# Nanobody substitutions at the surface of a DUF551 domain

The binder covered a patch on a DUF551 domain-containing protein from Megasphaera, formed mostly by loops and presenting aromatic, polar and positively charged side chains. It was a nanobody, and met this surface with its three binding loops (CDR1, CDR2 and CDR3) and a little of its framework.

Target: MRWVDVRECLPDTADRVLVAMYVRAVKPVIAVGQYHGTYWIVDEYSRPVRLNEVQYWDPIPAIPHERKAEREEKHYD

Starting binder: QVQLQESGGGLVQAGGSLRLSCTASGRTSGVVAMGWFRQAPGKEREFVATVDLDVDRTDYADSVKGRFTISRDNAKNTVYLQMNSLKPEDTAVYYCAAFSLDDDDDSPEWQYWGQGTQVTVSS

Predicted starting complex, target first:
Amino acid sequence: MRWVDVRECLPDTADRVLVAMYVRAVKPVIAVGQYHGTYWIVDEYSRPVRLNEVQYWDPIPAIPHERKAEREEKHYD
Amino acid sequence: QVQLQESGGGLVQAGGSLRLSCTASGRTSGVVAMGWFRQAPGKEREFVATVDLDVDRTDYADSVKGRFTISRDNAKNTVYLQMNSLKPEDTAVYYCAAFSLDDDDDSPEWQYWGQGTQVTVSS
């Protein structure tokens, strides 16, 4: 698992990703979200999530639906 | 800088329906979502429903899922709340809210609020 700093790179707007939100929390909040150019949609937040509320993102690991041997060769962890 | 005007509230019997409307005016270009909240006497204001204006997302409080439907008409800067199968527990003042990205603050909260419209559901 490799967290990407949003100041360095942003995900494609078509992608759902893991997001890490440290603003205003004692512990980081990790959720599924989607970058939409001017704000984030984050699951379990009914409101828009501002760009500065998300610090890191990470691709969601693919869930295997292929044969085991082929899938293990693509696994990054 | 954004004014919100609600309409459509009233008195209705349990099991009935109402449709609320909210129209935004003023500097609306930065508004990316609108929603509905409600407050019953002696209780805190609670989330009801939201709709994003430029992306295909709606969300609902669990207590209203399947009964309420939020929709939008971007040409009229208006959102609607269709409330079906109303219960006495839905009795509250309903507030429209707007979330704008044009503001210079980093607030995570909804910035603009209407005056509210009373919905009363009799048993």
């Amino acid at each position: 698992m490799r967290w990407v700093d949003v100041r360095e790179c942003l995900p494609d707007t078509a992608d759902r990703v893991l997001v890490a939100m440290y603003v205003r929390a004692v512990k980081p909040v990790i959720a599924v979200g989607q970058y939409h150019g001017t704000y984030w949609i984050v699951d379990e937040y009914s409101r828009p999530v501002r760009l500065n509320e998300v610090q890191y993102w990470d691709p969601i690991p693919a869930i295997p639906h292929e044969r085991k041997a082929e899938r293990e060769e693509k696994h990054y962890d | 800088q954004v004014q919100l005007q609600e309409s459509g509230g009233g008195l209705v019997q349990a099991g009935g329906s109402l449709r609320l409307s909210c129209t935004a005016s003023g500097r609306t270009s930065g508004v990316v979502a609108m929603g509905w909240f409600r407050q019953a006497p002696g209780k805190e204001r609670e989330f009801v429903a939201t709709v994003d204006l430029d992306v295909d997302r709606t969300d609902y409080a669990d207590s209203v899922k399947g009964r309420f439907t939020i929709s939008r008409d971007n040409a009229k800067n208006t959102v609607y709340l269709q409330m079906n199968s109303l219960k006495p527990e839905d009795t509250a003042v309903y507030y429209c809210a707007a979330f704008s990205l044009d503001d210079d603050d980093d607030s995570p909260e909804w910035q603009y609020w209407g005056q509210g419209t009373q919905v009363t559901v009799s048993s």

All structures and outcomes here were predicted computationally, and none was checked by experiment. Residues were numbered sequentially along each chain, without an antibody numbering scheme. Every substitution was in the binder, and each mutant was made from and compared with the template, the best design up to that point.

## The three binding loops

The first mutant carried A33V+R57Q+L101W. Ala33 in CDR1 had rested on target Pro48, Arg57 in CDR2 on target Ile41 with a hydrogen bond to the Tyr45 backbone, and Leu101 in CDR3 on target Thr38 and Tyr39. Against the template, this mutant was predicted to bind far more weakly. No reliable pose emerged. Enlarging two contact residues may have crowded the interface.

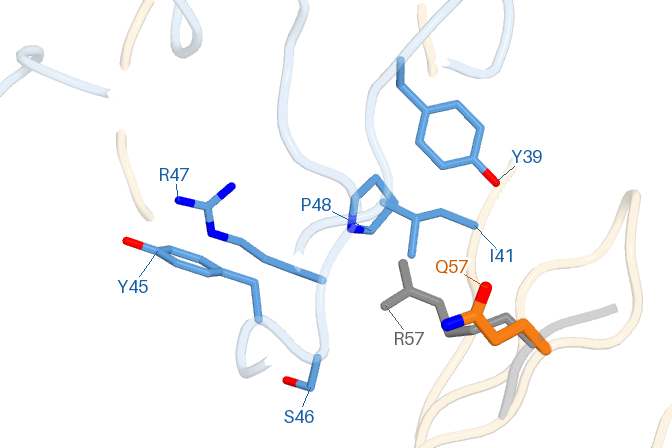
R57Q overlaid on the earlier pose near target Ile41 and Tyr45, with the old side chain gray, the new one orange and target residues blue. Here and below, any dashes link polar atoms that lie close in one sampled model; a bond that most other predictions lack is treated as absent in the text.

F99V+S107T altered CDR3, where Phe99 had lain against target Arg47, Pro48 and Arg50, and the Ser107 backbone had bonded to target Arg50. The mutant underperformed the template in predicted binding. It adopted a different pose, with Val99 on target Val23 and Thr107 lacking a stable partner. Valine was probably too small to cover the surface that the ring had spanned.

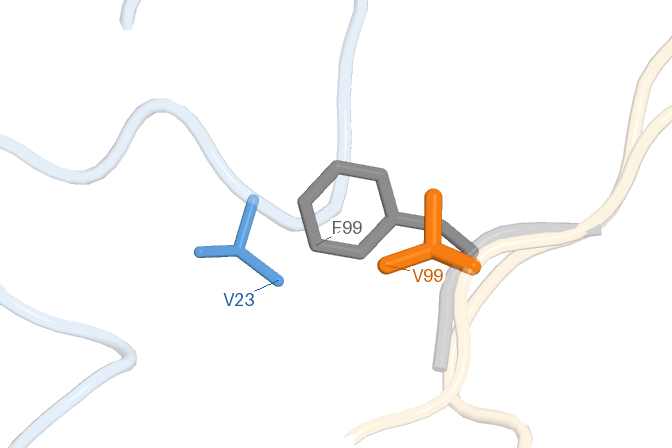
F99V near target Val23, with the old binder overlaid on the new pose.

D105E+Q111L changed two CDR3 residues that had only grazed target Arg50. This mutant was expected to fall far short of the template in binding. It could not be placed with confidence, and such marginal original contacts did not explain the loss.

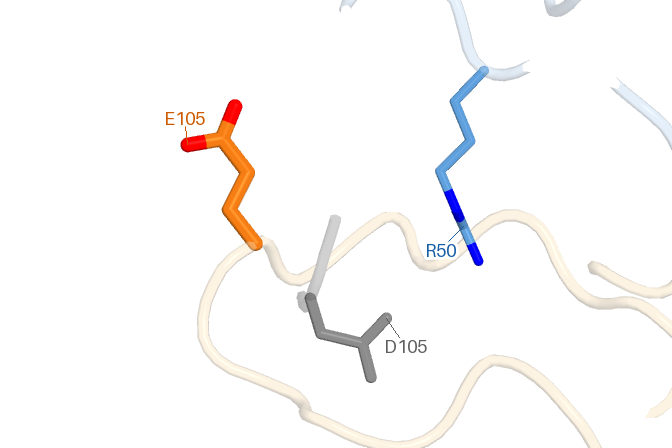
D105E overlaid on the earlier pose beside target Arg50.

F99W+D105E+D106N enlarged the ring over target Arg47, Pro48 and Arg50, lengthened the acid beside Arg50, and neutralized Asp106, which had hydrogen-bonded to target Asn52. The result was a much weaker predicted binder, with no dependable pose. Tryptophan may have been too bulky, although D105E had also accompanied the previous loss.

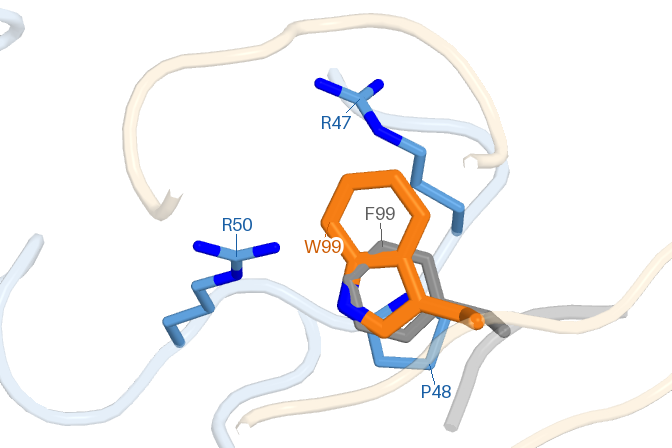
F99W with target Arg47, Pro48 and Arg50.

R57F+F99W+S107D paired the same ring enlargement with changes to Arg57, the partner of target Ile41 and Tyr45, and Ser107, the partner of target Arg50. Predicted affinity fell steeply, and the pose was again unresolved. The recurrence of F99W suggested a size limit at that position without isolating one.

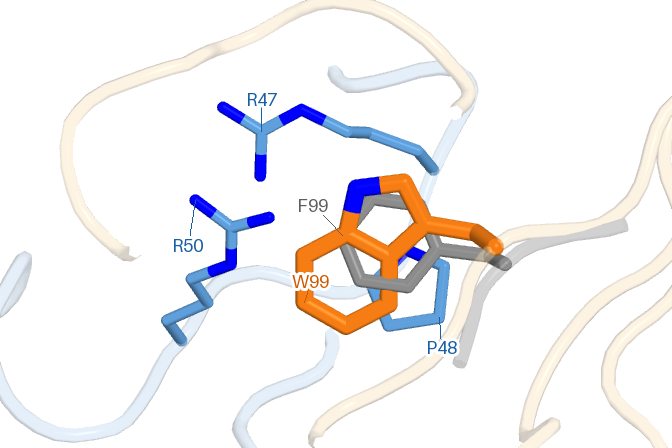
F99W beside target Arg47, Pro48 and Arg50.

## CDR2 and the surface around target Tyr39

D52F+R57K replaced Asp52, which had touched and hydrogen-bonded to target Tyr39, along with Arg57 at target Ile41 and Tyr45. Modelled binding improved, and this mutant became the template. Phe52 spread across target Tyr39, Ser46, Arg47 and Pro48, while Lys57 kept the Ile41 contact but not the bond to Tyr45.

Elsewhere in the binder, Asp54 gained hydrogen bonds to target His36 and Tyr39, Thr50 gained one to the target Ser46 backbone, and Trp110 left target Pro48. Aromatic rings sit well against proline and the flat or aliphatic parts of other side chains, so Phe52 plausibly supplied the gain, though it was not tested alone.

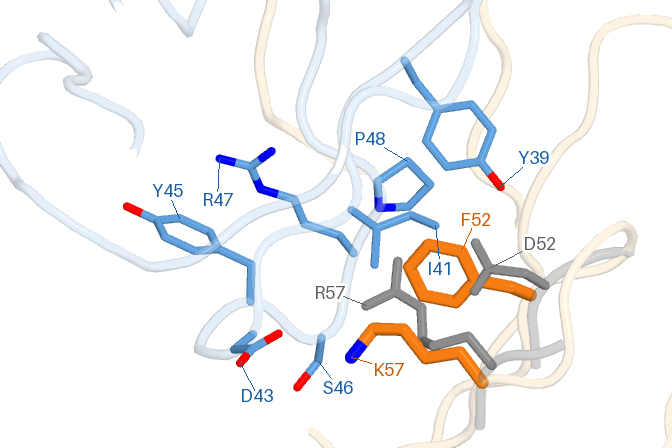
D52F and R57K with target Tyr39, Ile41, Ser46, Arg47 and Pro48.

V55Y+S107G changed Val55, which had rested on target His36 and Ile41, and removed the side chain of Ser107 at target Arg50. Mutant and template were predicted to bind about equally, so the template was retained. Tyr55 kept the valine's contacts and added a hydrogen bond to target Gln34, to no evident benefit. Gly107 still bonded to Arg50, since that interaction used only the binder's backbone.

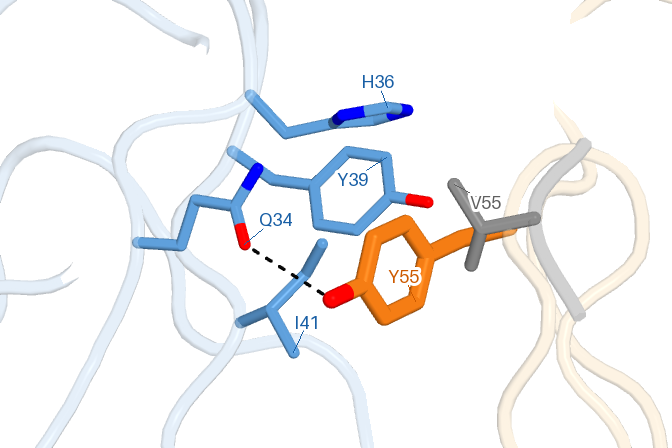
V55Y with target Gln34, His36, Tyr39 and Ile41.

D54L+S107W+E109W put hydrophobic residues in place of Asp54, bonded to target His36 and Tyr39, Ser107, bonded to target Arg50, and Glu109, which had no stable partner. The mutant underperformed the template in modelled binding. Leu54 only brushed Tyr39, and binder Val55 left His36. Trp107 kept its backbone bond and Trp109 reached target Arg47. The lost hydrogen bonds or the added bulk in CDR3 could have been responsible.

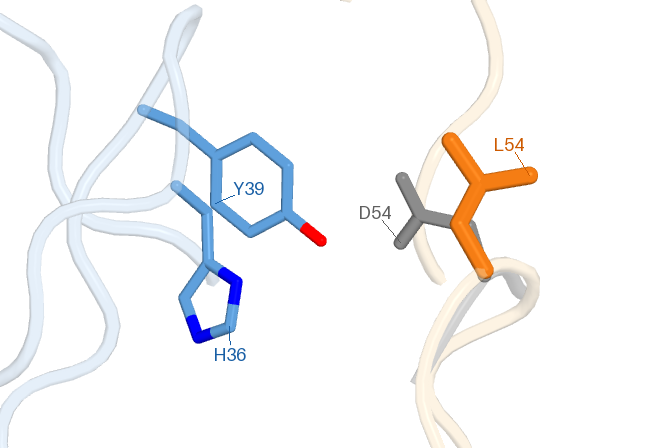
D54L with target His36 and Tyr39.

F52K+S100L replaced the ring spanning target Tyr39, Ser46, Arg47 and Pro48, together with Ser100 in CDR3, whose backbone had bonded to target Arg50. Binding was expected to fall well below that of the template. Leu100 kept the backbone bond, but Lys52 traded the ring's contacts for target Ile41 and a bond to the Ser46 backbone. Binder Val55 and Asp59 also lost packing. A flexible, positive side chain near target Arg47 was probably a poor substitute for a broad nonpolar face.

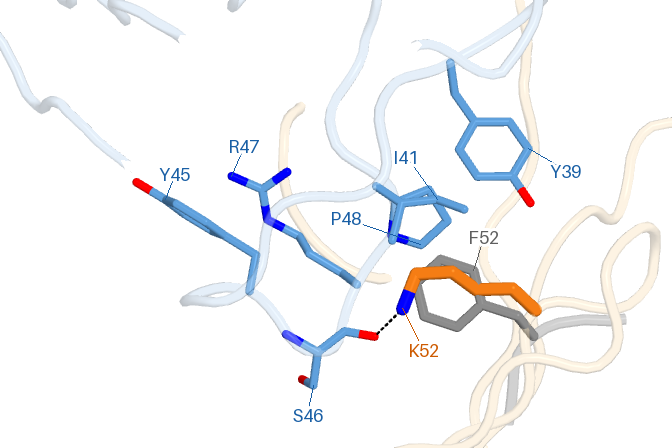
F52K with target Tyr39, Ile41, Ser46, Arg47 and Pro48.

## Contacts along target Ser46 to Asn52

D59S+S107I changed Asp59 in CDR2, which had touched and hydrogen-bonded to target Ser46, and Ser107 at target Arg50. The mutant was predicted to be essentially no different a binder, and was not kept. Ser59 touched Ser46 without the bond, while binder Lys57 gained bonds to the backbone of target Val42 and Tyr45, perhaps in compensation. Ile107 preserved the bond to Arg50, which suggested that branching at this position had not by itself displaced the F99V+S107T mutant.

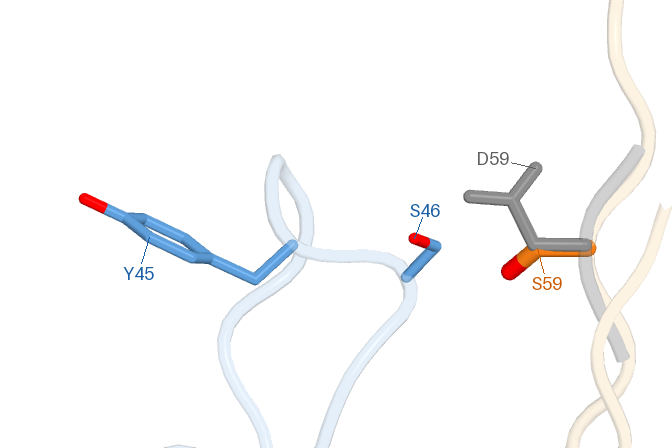
D59S with target Tyr45 and Ser46.

D54L+L101V+D106Q altered the binder's partners for target His36 and Tyr39 (Asp54), Thr38 and Tyr39 (Leu101), and Asn52 (Asp106). Predicted affinity held roughly steady, and the template stayed. Leu54 again only brushed Tyr39, Val101 touched Tyr39 alone, and Gln106 met Asn52 without a hydrogen bond. Binder Phe52 shifted from target Tyr39 to Ile41. The Asp54 bonds thus appeared dispensable, casting more suspicion on the tryptophans in D54L+S107W+E109W.

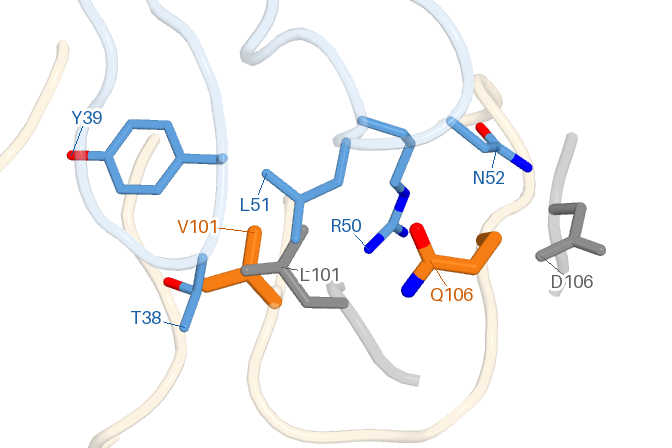
L101V and D106Q with target Thr38, Tyr39, Arg50 and Asn52.

T50D+F99L+S100K changed Thr50 in CDR2, bonded to the target Ser46 backbone, Phe99 over target Arg47, Pro48 and Arg50, and Ser100, bonded to Arg50. Modelled binding weakened sharply, and no credible pose remained. Possible causes were burial of an acid against the target backbone, loss of the ring, and repulsion between Lys100 and target Arg50.

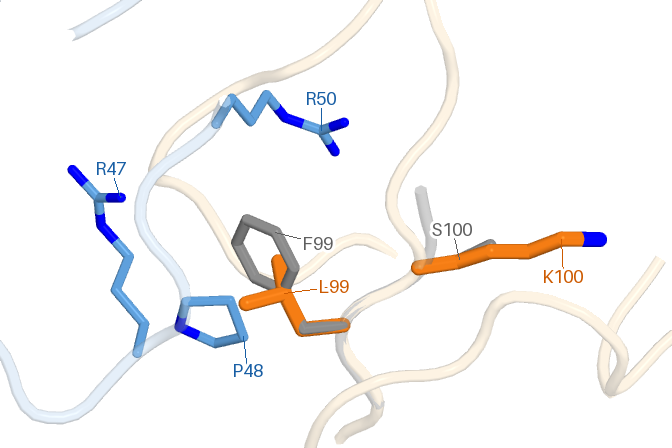
F99L and S100K overlaid on the earlier pose with target Arg47, Pro48 and Arg50.

D54T+D106A+P108L replaced Asp54 at target His36 and Tyr39, Asp106 at target Asn52, and Pro108 in CDR3, whose backbone had bonded to target Arg47. Predicted binding was about the same as for the template, which was retained. Thr54 bonded to Tyr39 only, and Ala106 had no lasting contact. Leu108 kept the backbone bond and reached target Glu53, so added packing may have offset the lost polar contacts.

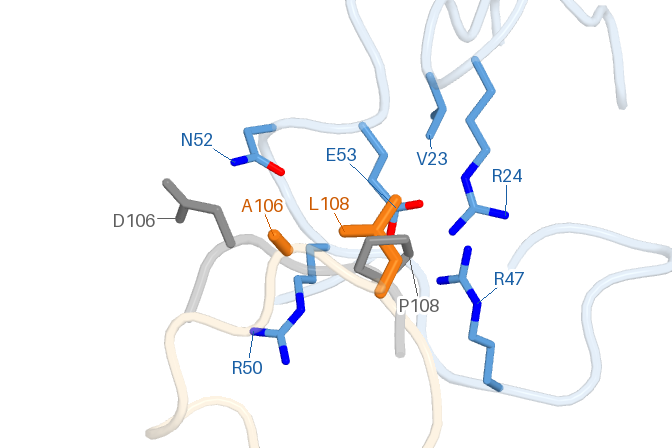
D106A and P108L with target Arg24, Arg47, Arg50, Asn52 and Glu53.

## CDR2 and CDR3 around target Arg47

T50E+F52Q placed an acid where Thr50 had bonded to the target Ser46 backbone, and an amide where Phe52 had covered target Tyr39, Ser46, Arg47 and Pro48. This mutant was predicted to bind far more weakly than the template. Its pose was undetermined. As with T50D, a charge may have been hard to accommodate, and glutamine lacked the ring's nonpolar surface.

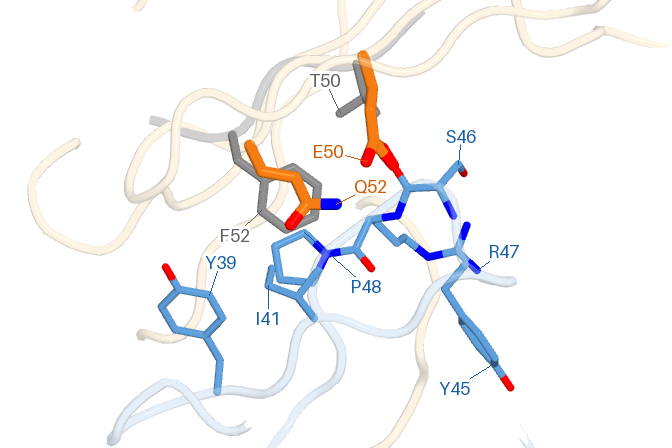
T50E and F52Q with target Tyr39, Ser46, Arg47 and Pro48.

F52N+D106Q+W110K changed that same ring, Asp106 at target Asn52, and Trp110 in CDR3, which had rested on target Arg47. The mutant lagged far behind the template in predicted binding, and no trustworthy pose was found. D106Q had been tolerated earlier, so removal of the aromatic residues around Arg47 was the likelier cause.

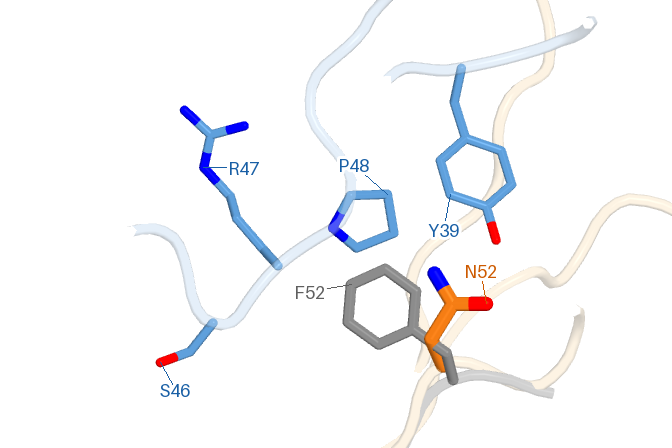
F52N overlaid on the earlier pose with target Tyr39, Ser46, Arg47 and Pro48.

K57S+L101V+P108L shortened Lys57 at target Ile41 and Leu101 at target Thr38 and Tyr39, and replaced Pro108 at target Arg47. The mutant was expected to surpass the template in binding, and it was carried forward. Ser57 and Val101 made only glancing contacts, and binder Phe52 moved from target Tyr39 and Ser46 toward Ile41. Leu108 kept its backbone bond and lay against target Arg24 and Glu53, while binder Asp106 formed a salt bridge and a backbone hydrogen bond with Arg24.

The new hold on Arg24 probably contributed. P108L had brought no gain alongside D106A, consistent with a need for both the leucine and the acid, although no mutant isolated this pairing.

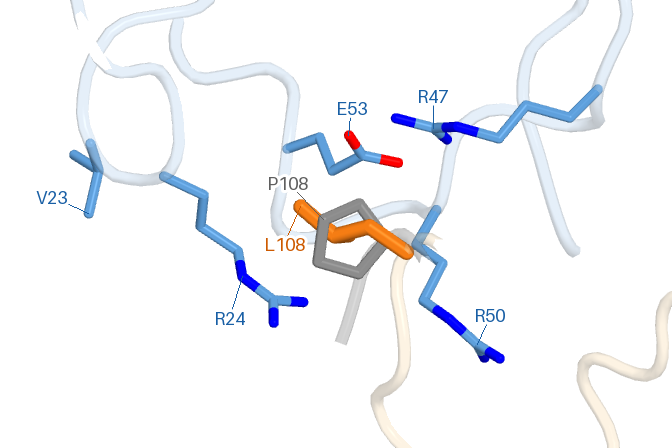
P108L with target Arg24, Arg47, Arg50 and Glu53.

## The resulting interface

The best design overall carried D52F+R57S+L101V+P108L relative to the start. It had a confidently modelled interface and was predicted to bind far better than the starting binder.

Final binder: QVQLQESGGGLVQAGGSLRLSCTASGRTSGVVAMGWFRQAPGKEREFVATVFLDVDSTDYADSVKGRFTISRDNAKNTVYLQMNSLKPEDTAVYYCAAFSVDDDDDSLEWQYWGQGTQVTVSS

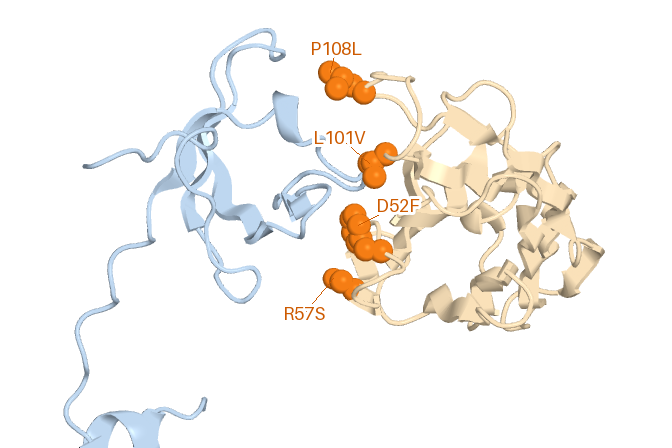
The final complex, with the target pale blue, the binder pale orange and side chains differing from the start as orange spheres.

The predictions favored an aromatic core around target Arg47 and Pro48, formed by binder Phe52 and Phe99, with Trp110 on Arg47 and small Val32 and Ala33 against Pro48. They also favored a small, neutral Thr50 at target Ser46, and a CDR3 whose backbone at positions 100, 105 and 107 bonded to target Arg50. At the edge, they favored hydrophobic Leu108 against target Arg24 and Glu53, with acidic Asp106 serving Arg24 and Asn52. Binder positions 54, 55, 59 and 107 allowed some variation, and small residues sufficed at 57 and 101.

The predictions argued against replacing Phe52 with a polar residue, making Phe99 larger or smaller, or placing an acid at binder position 50. Long side chains at 100, glutamate at 105 and lysine at 110 also appeared only in much weaker predicted binders. All of these cautions rested on combined substitutions, so each remained an inference.